The target was an Actinomycetes MmcQ/YjbR family DNA-binding protein.

Target sequence (residues unprefixed): MSAAGDRLQDTARKTALSLPDVSHSRPFTPRLDVYKVADKVFLIVTDDPDEQIITVKCEPEHARALERGYASITPGRYLDKRHWISLGPGRGITKQLINDAVEHSYDLVVDG

Starting antibody Fv (heavy chain H:, light chain L:, each numbered sequentially): VH: QVQLVQSGAEVRKPGASVKVSCKASGDTFSDQIYSWVRQAPGQGLEWMGSILPRYGDTAYAQKFQGRVTITADESTSTAYMELSSLRSEDTAIYYCARFDMADEVFDSWGKGTLVTVSS VL: DIQMTQSPSTLSASIGDRVTITCRASEGISSILAWYQQKPGKAPKLLIYKADSLESGAPSRFSGSGSGTDFTLTISSLQPDDFATYYCQQSNDLPYTFGGGTKLEIK

The two are predicted to dock like this:
Amino acid sequence: MSAAGDRLQDTARKTALSLPDVSHSRPFTPRLDVYKVADKVFLIVTDDPDEQIITVKCEPEHARALERGYASITPGRYLDKRHWISLGPGRGITKQLINDAVEHSYDLVVDG
Amino acid sequence: QVQLVQSGAEVRKPGASVKVSCKASGDTFSDQIYSWVRQAPGQGLEWMGSILPRYGDTAYAQKFQGRVTITADESTSTAYMELSSLRSEDTAIYYCARFDMADEVFDSWGKGTLVTVSS
Amino acid sequence: DIQMTQSPSTLSASIGDRVTITCRASEGISSILAWYQQKPGKAPKLLIYKADSLESGAPSRFSGSGSGTDFTLTISSLQPDDFATYYCQQSNDLPYTFGGGTKLEIK
Repeated sequence: MSAAGDRLQDTARKTALSLPDVSHSRPFTPRLDVYKVADKVFLIVTDDPDEQIITVKCEPEHARALERGYASITPGRYLDKRHWISLGPGRGITKQLINDAVEHSYDLVVDG
Repeated sequence: QVQLVQSGAEVRKPGASVKVSCKASGDTFSDQIYSWVRQAPGQGLEWMGSILPRYGDTAYAQKFQGRVTITADESTSTAYMELSSLRSEDTAIYYCARFDMADEVFDSWGKGTLVTVSS
Repeated sequence: DIQMTQSPSTLSASIGDRVTITCRASEGISSILAWYQQKPGKAPKLLIYKADSLESGAPSRFSGSGSGTDFTLTISSLQPDDFATYYCQQSNDLPYTFGGGTKLEIK
């Protein structure tokens, strides 16, 4: 685990919990903290000290652009690769990028 | 697209064990939740348990606790279900299925493996 | 364990009919309910997720509704391909549980 990974995950959690009507639980395994709005998943925080990531929903074209632009953004773990991305700590993974990704995922889920 | 290929039909006597395999392709094996669901002849569907291979984390239905063991081999992308102390009522088709955590559904299914328990 | 009760267990209907199948959970499951279609000798196939969302590739004549404990699956105009057994399934709590099934037969 790393300080950058901790900051990534702490930022994502704080942003998610600041949004309306958010709940979270660990429904299958204690390693996956699953955040929902209106019973729909929009953020998964992975408690793996060797690979600290978050996973969020993203439009397919935007997801592909993020994957090309950032080495630590990959197709979503656990989920549909077209509509989900995973973010790890890395170059360009700023607090603002993390906030935007979490909020955008929330908006996609609420609007859908 | 995840494809799930299951091992062939098995015949066992009461008291024996059976181990069924489910080879996954088309996605990252270690990061998907694989589940086992059985269906006795003419009956409904029954969830037995699930595994997340990366960590080996499992959950089991209480009915099968102590008799079922679900494992995974990341090197071969294969999940396994072993059911011990077999009884005639364990005769069923055993499906493997992927559980999608976003939609919370079984979105891909193997073709099933018939296990027959007869004396 | 959350018990899922489907009704009817068997339903006879004609092509073109509007068909409604119900599912009741023994305790609240929010909208975390799925519907599956199963034909003889085949694995189940996902049809509806989160109570009312149609799975990609499923025919638009299928719809789902409900929240809490009471859920319905509706086929607006029955087609020959729709004669099958339908299962509801909750993922709100472990263990995941299925309804007993509704066999839809040609009249």

All structures and effects on binding were computed, and none was tested experimentally.

## Variant 1: L:S30L

L:S30, in CDR-L1, hydrogen-bonded to D39. Variant L:S30L was predicted to preserve affinity and was not kept. Leucine packed against D39 instead, suggesting that this hydrogen bond was dispensable.

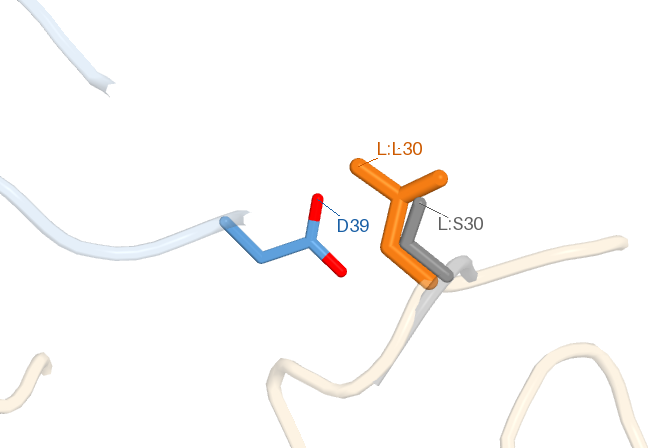
L:S30L beside D39, with the old side chain gray, the new one orange and target residues blue. The close-ups each come from a single predicted structure, whose polar contacts are dashed; a bond that most other predictions lack is treated as absent in the text.

## Variant 2: L:S31K

Neighboring L:S31 hydrogen-bonded to D39 through both backbone and side chain. When L:S31K was introduced, the modeled complex was weaker. Lysine only grazed D39, so its complementary charge apparently could not replace serine's well-placed bonds.

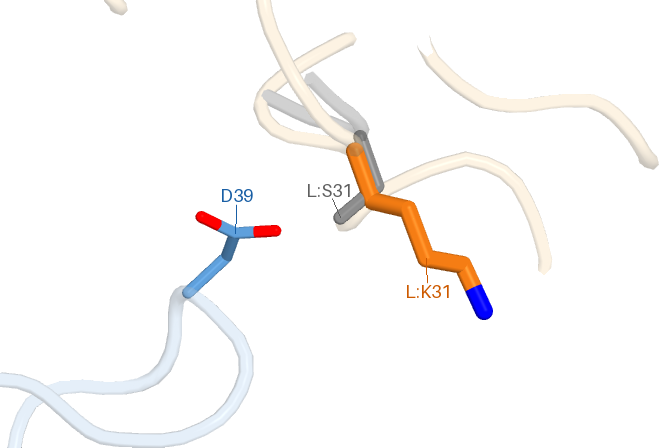
L:S31K beside target D39.

## Variant 3: H:D27M

H:D27, in CDR-H1, made marginal contact with K81. Against the working design, H:D27M ranked about equally for predicted binding and was set aside. Methionine merely brushed L79 and D80, probably burying too little surface to matter.

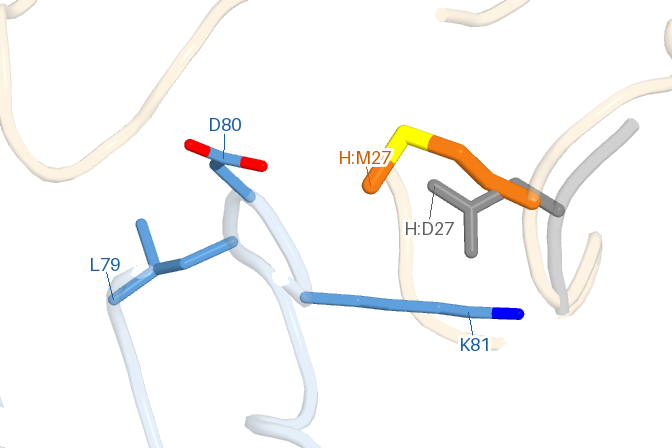
H:D27M near target L79, D80 and K81.

## Variant 4: H:D27S

H:D27S replaced the same aspartate near K81 with a small, neutral residue. The computed verdict was an equivalent binder, and the working design stayed unchanged. Serine made no lasting target contact, again suggesting a peripheral position.

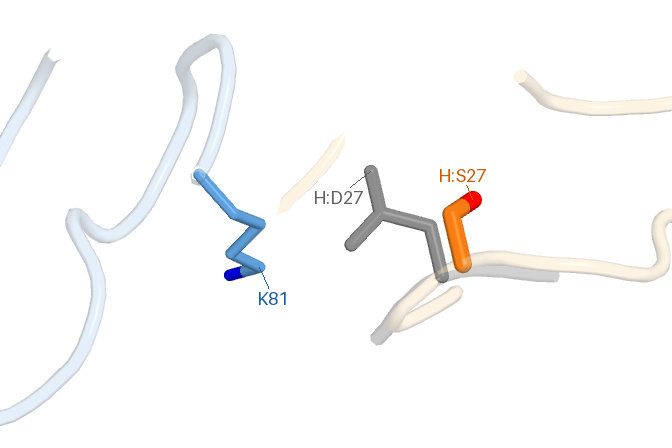
H:D27S near target K81.

## Variant 5: H:F99L and L:L94Y

H:F99, in CDR-H3, had no stable target contact, while L:L94, in CDR-L3, grazed P27. Together, H:F99L and L:L94Y were predicted to enhance affinity, and both entered the working design.

Both new side chains packed against F28, and the tyrosine hydrogen-bonded to its backbone. H:M101 also reached F28 and H:Q32 bonded to the Y78 backbone, although some CDR-H2 contacts were lost. Better enclosure of the F28 ring plausibly explained the gain, but neither substitution was tried alone.

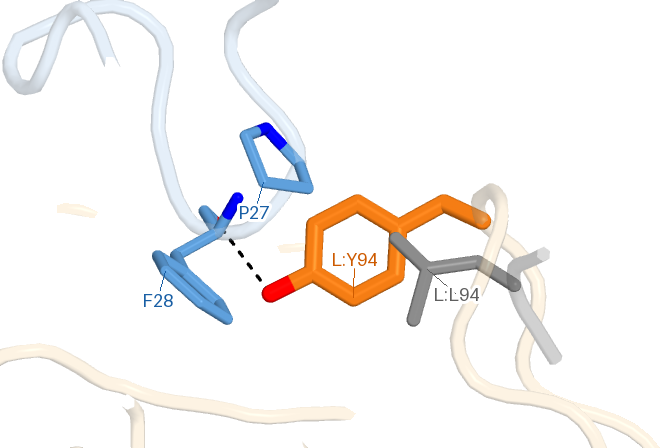
L:L94Y beside target P27 and F28.

## Variant 6: H:D31W and H:L52H

H:D31, in CDR-H1, lay against R77 and Y78, and H:L52, in CDR-H2, against T29. Adding H:D31W and H:L52H was expected to make binding much weaker.

The new residues kept those partners, but the H:D57 salt bridge to R31 and the packing of L:I32 against D39 disappeared. The rings may have shifted the interface, and removing an acid beside R77 may have added to the cost.

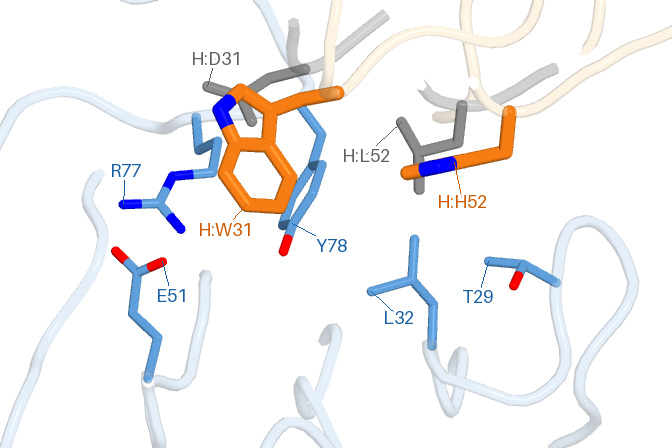
H:D31W and H:L52H with target T29, L32, E51, R77 and Y78.

## Variant 7: H:D57R

H:D57, in CDR-H2, touched T29 and formed a salt bridge with R31. Variant H:D57R was predicted to lower affinity sharply.

Arginine rested against T29 and P30, but the salt bridge was gone, as were hydrogen bonds from H:Q32, H:Y55 and L:Y94. Placing a positive charge near R31 was the likely cause.

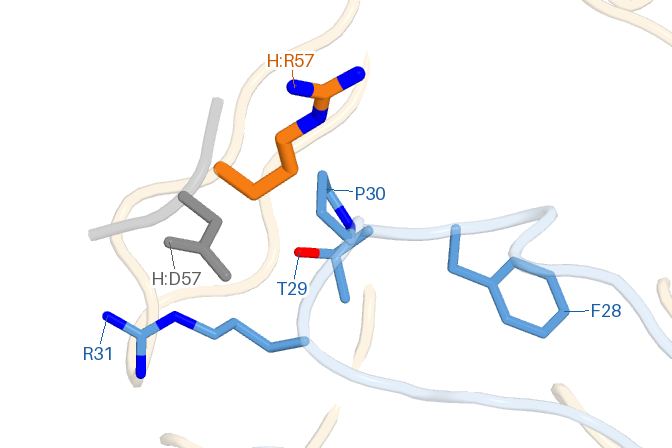
H:D57R with target F28, T29, P30 and R31.

## Variant 8: H:I33L and H:Y55W

H:I33, in CDR-H1, contacted F28. H:Y55, in CDR-H2, packed against R31 and D48 and hydrogen-bonded to the latter. When H:I33L and H:Y55W were introduced, the modeled complex was tighter, and both were carried forward.

Leucine stayed on F28. Tryptophan kept the D48 bond while spreading across R31, L32, T46 and Y78, and H:D57 regained a hydrogen bond to T29. A larger ring that still donates a hydrogen bond seemed to suit this patch, though its contribution was not separated from leucine's.

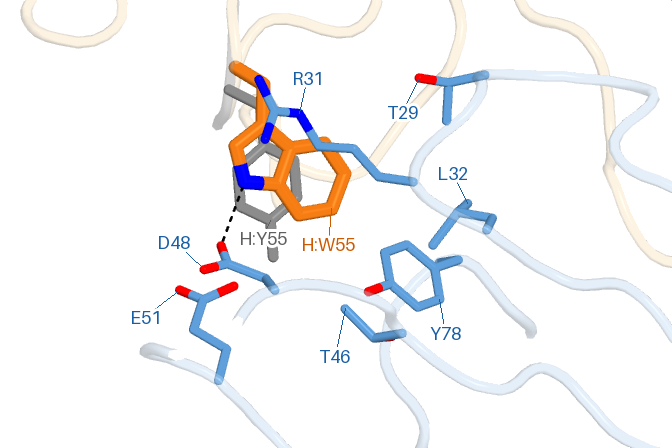
H:Y55W among target residues including R31, L32, T46, D48 and Y78.

## Variant 9: H:D31I and H:R54W

H:D31 contacted R77 and Y78, while H:R54, in CDR-H2, formed a salt bridge with E51 and sat near the like-charged R77. Against the working design, H:D31I with H:R54W ranked far lower for predicted binding.

Isoleucine retained only R77, and tryptophan scarcely reached D48, E51 or R77. Any relief of repulsion was probably outweighed by lost charge pairing and packing.

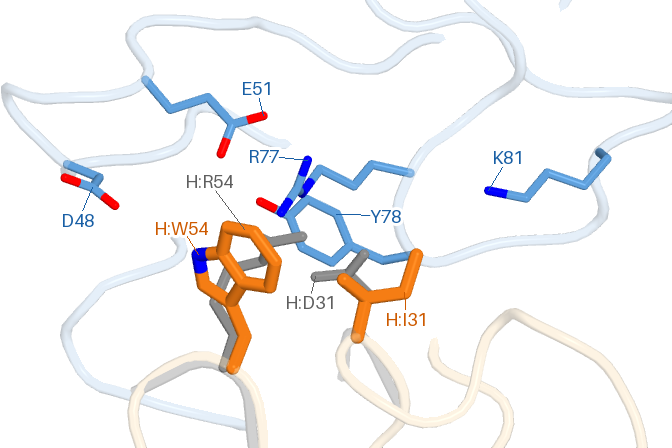
H:D31I and H:R54W with target D48, E51, R77, Y78 and K81.

## Variant 10: H:E104D and L:Y94S

H:E104, in CDR-H3, touched F28 and formed a salt bridge with K36, while L:Y94 hydrogen-bonded to the F28 backbone. For H:E104D with L:Y94S, the computed verdict was an equivalent binder, and neither was kept.

Aspartate preserved both of glutamate's interactions, whereas serine only brushed P27. Either acid apparently could serve K36, and the tyrosine's bond seemed dispensable in this combination.

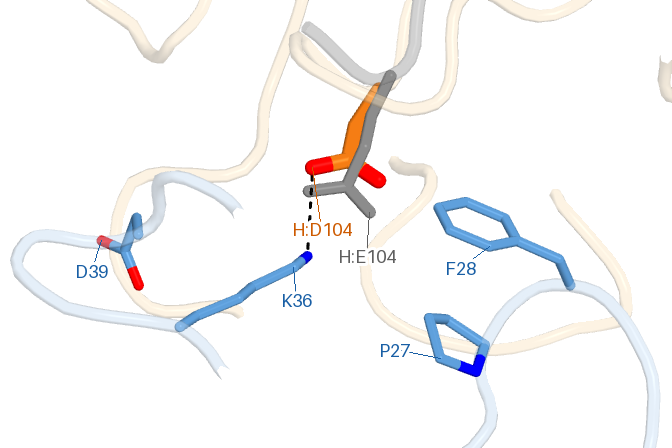
H:E104D with target P27, F28, K36 and D39.

## Variant 11: H:L33R and H:D57E

H:L33 packed against F28, and H:D57 bonded to T29 and paired with R31. Compared with the working design, H:L33R with H:D57E was predicted to reduce affinity greatly.

The complex could not be modeled reliably, so contacts offered no explanation. A charge forced against F28 was a plausible problem, but the longer acid could also have contributed.

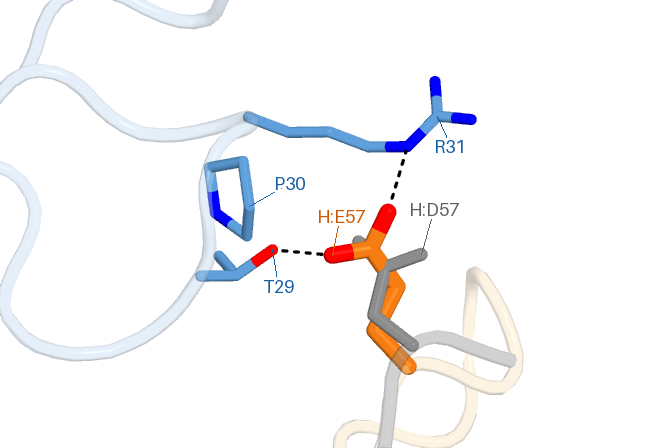
H:D57E with target T29, P30 and R31.

## Variant 12: H:E104D and L:Y96E

H:E104 engaged F28 and K36, and L:Y96, in CDR-L3, hydrogen-bonded to the P27 backbone. Adding H:E104D and L:Y96E was expected to make binding far weaker.

Aspartate again kept its contacts, but L:E96 had no steady partner and L:Y94 lost its bond to F28. Because H:E104D had been tolerated in variant 10, L:Y96E was the likelier cause: a carboxylate cannot replace tyrosine as a hydrogen-bond donor.

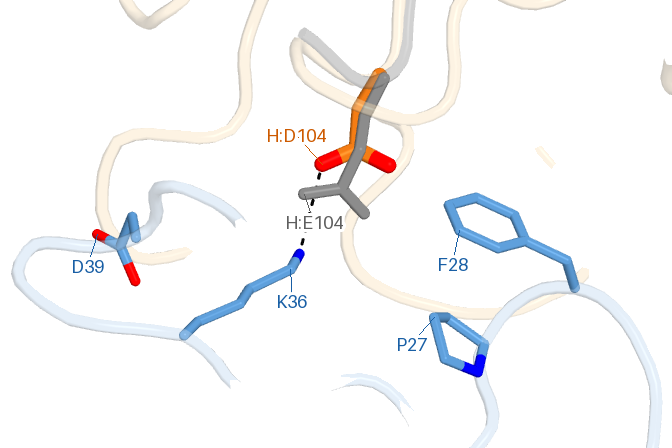
H:E104D near target P27, F28, K36 and D39.

## Variant 13: H:M101P and L:S31N

H:M101, in CDR-H3, lay against F28, L32 and Y78, while L:S31 hydrogen-bonded to D39. The variant carrying H:M101P and L:S31N was predicted to lower affinity severely.

No trustworthy binding arrangement emerged, leaving the reason uncertain. Proline might have distorted CDR-H3, and asparagine might have fitted D39 poorly.

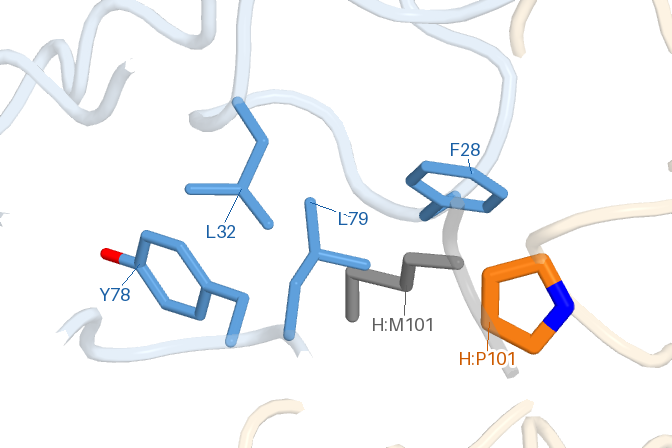
H:M101P with target F28, L32, Y78 and L79.

## Variant 14: H:M101P and H:E104L

H:M101 spanned F28, L32 and Y78, and H:E104 touched F28 and paired with K36. When H:M101P and H:E104L were introduced, the modeled complex was much weaker.

Proline contacted F28, Y78 and L79 but not L32. Leucine kept F28 without the salt bridge, and L:K50 lost its bond to the D39 backbone and approached the like-charged K40. A stiffened loop and lost charge pairing were both plausible causes, though neither substitution was isolated.

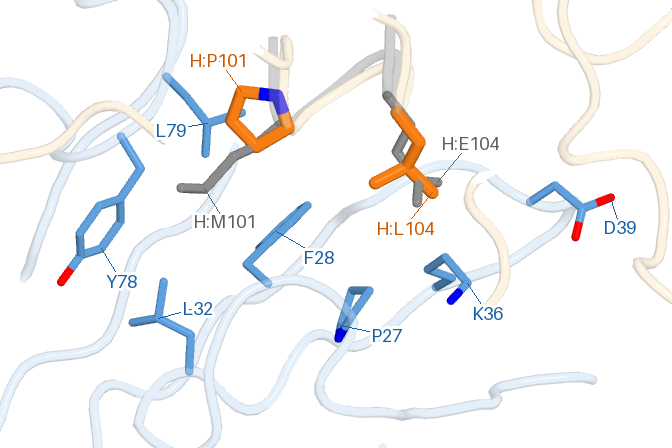
H:M101P and H:E104L with target residues including F28, L32, K36, Y78 and L79.

## Variant 15: H:A102G

H:A102, in CDR-H3, packed against W84. Against the working design, H:A102G ranked higher for predicted binding and was kept.

Glycine only skimmed V41 and L79, while L:Y94 gained packing with P27 and lost its F28 hydrogen bond. These contacts did not clearly explain the gain. Glycine's backbone freedom may have let the loop settle more comfortably.

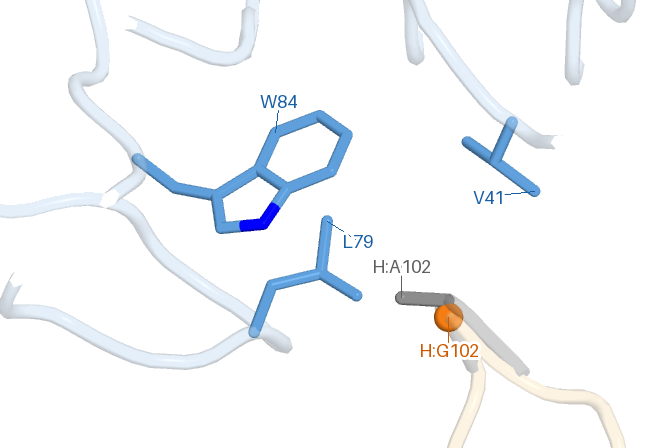
H:A102G with target V41, L79 and W84.

## The resulting design

The best design combined H:I33L, H:Y55W, H:F99L, H:A102G and L:L94Y. It ranked far above the start for predicted binding, and its interface was modeled with confidence.

Final sequence: VH: QVQLVQSGAEVRKPGASVKVSCKASGDTFSDQLYSWVRQAPGQGLEWMGSILPRWGDTAYAQKFQGRVTITADESTSTAYMELSSLRSEDTAIYYCARLDMGDEVFDSWGKGTLVTVSS VL: DIQMTQSPSTLSASIGDRVTITCRASEGISSILAWYQQKPGKAPKLLIYKADSLESGAPSRFSGSGSGTDFTLTISSLQPDDFATYYCQQSNDYPYTFGGGTKLEIK

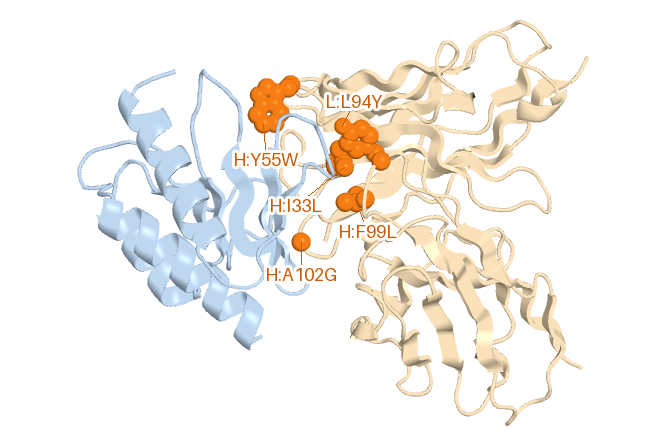
The final complex, with the target pale blue, the binder pale orange and side chains differing from the start as orange spheres.

## What the predictions favored

The predictions favored surrounding F28 with nonpolar and aromatic side chains, supplied by H:L33, H:L99, H:M101 and the seemingly more replaceable L:Y94. Methionine also reached L32 and Y78, and glycine was preferred to alanine beside it at H:102. At H:55, a large aromatic donor appeared well suited to covering R31, L32, T46 and Y78 while bonding to D48.

Around this core, the favored polar partners were aspartate at H:57 for R31, either acid at H:104 for K36, serine at L:31 for D39, and tyrosine at L:96 for the P27 backbone. H:27 and L:30 tolerated the substitutions tried but offered no gain.

The models argued against positive residues at H:57 and L:31. Less certainly, because the evidence came from paired substitutions, they also disfavored charge at H:33 or L:96, histidine at H:52, proline at H:101, and hydrophobic replacements for H:D31, H:R54 or H:E104.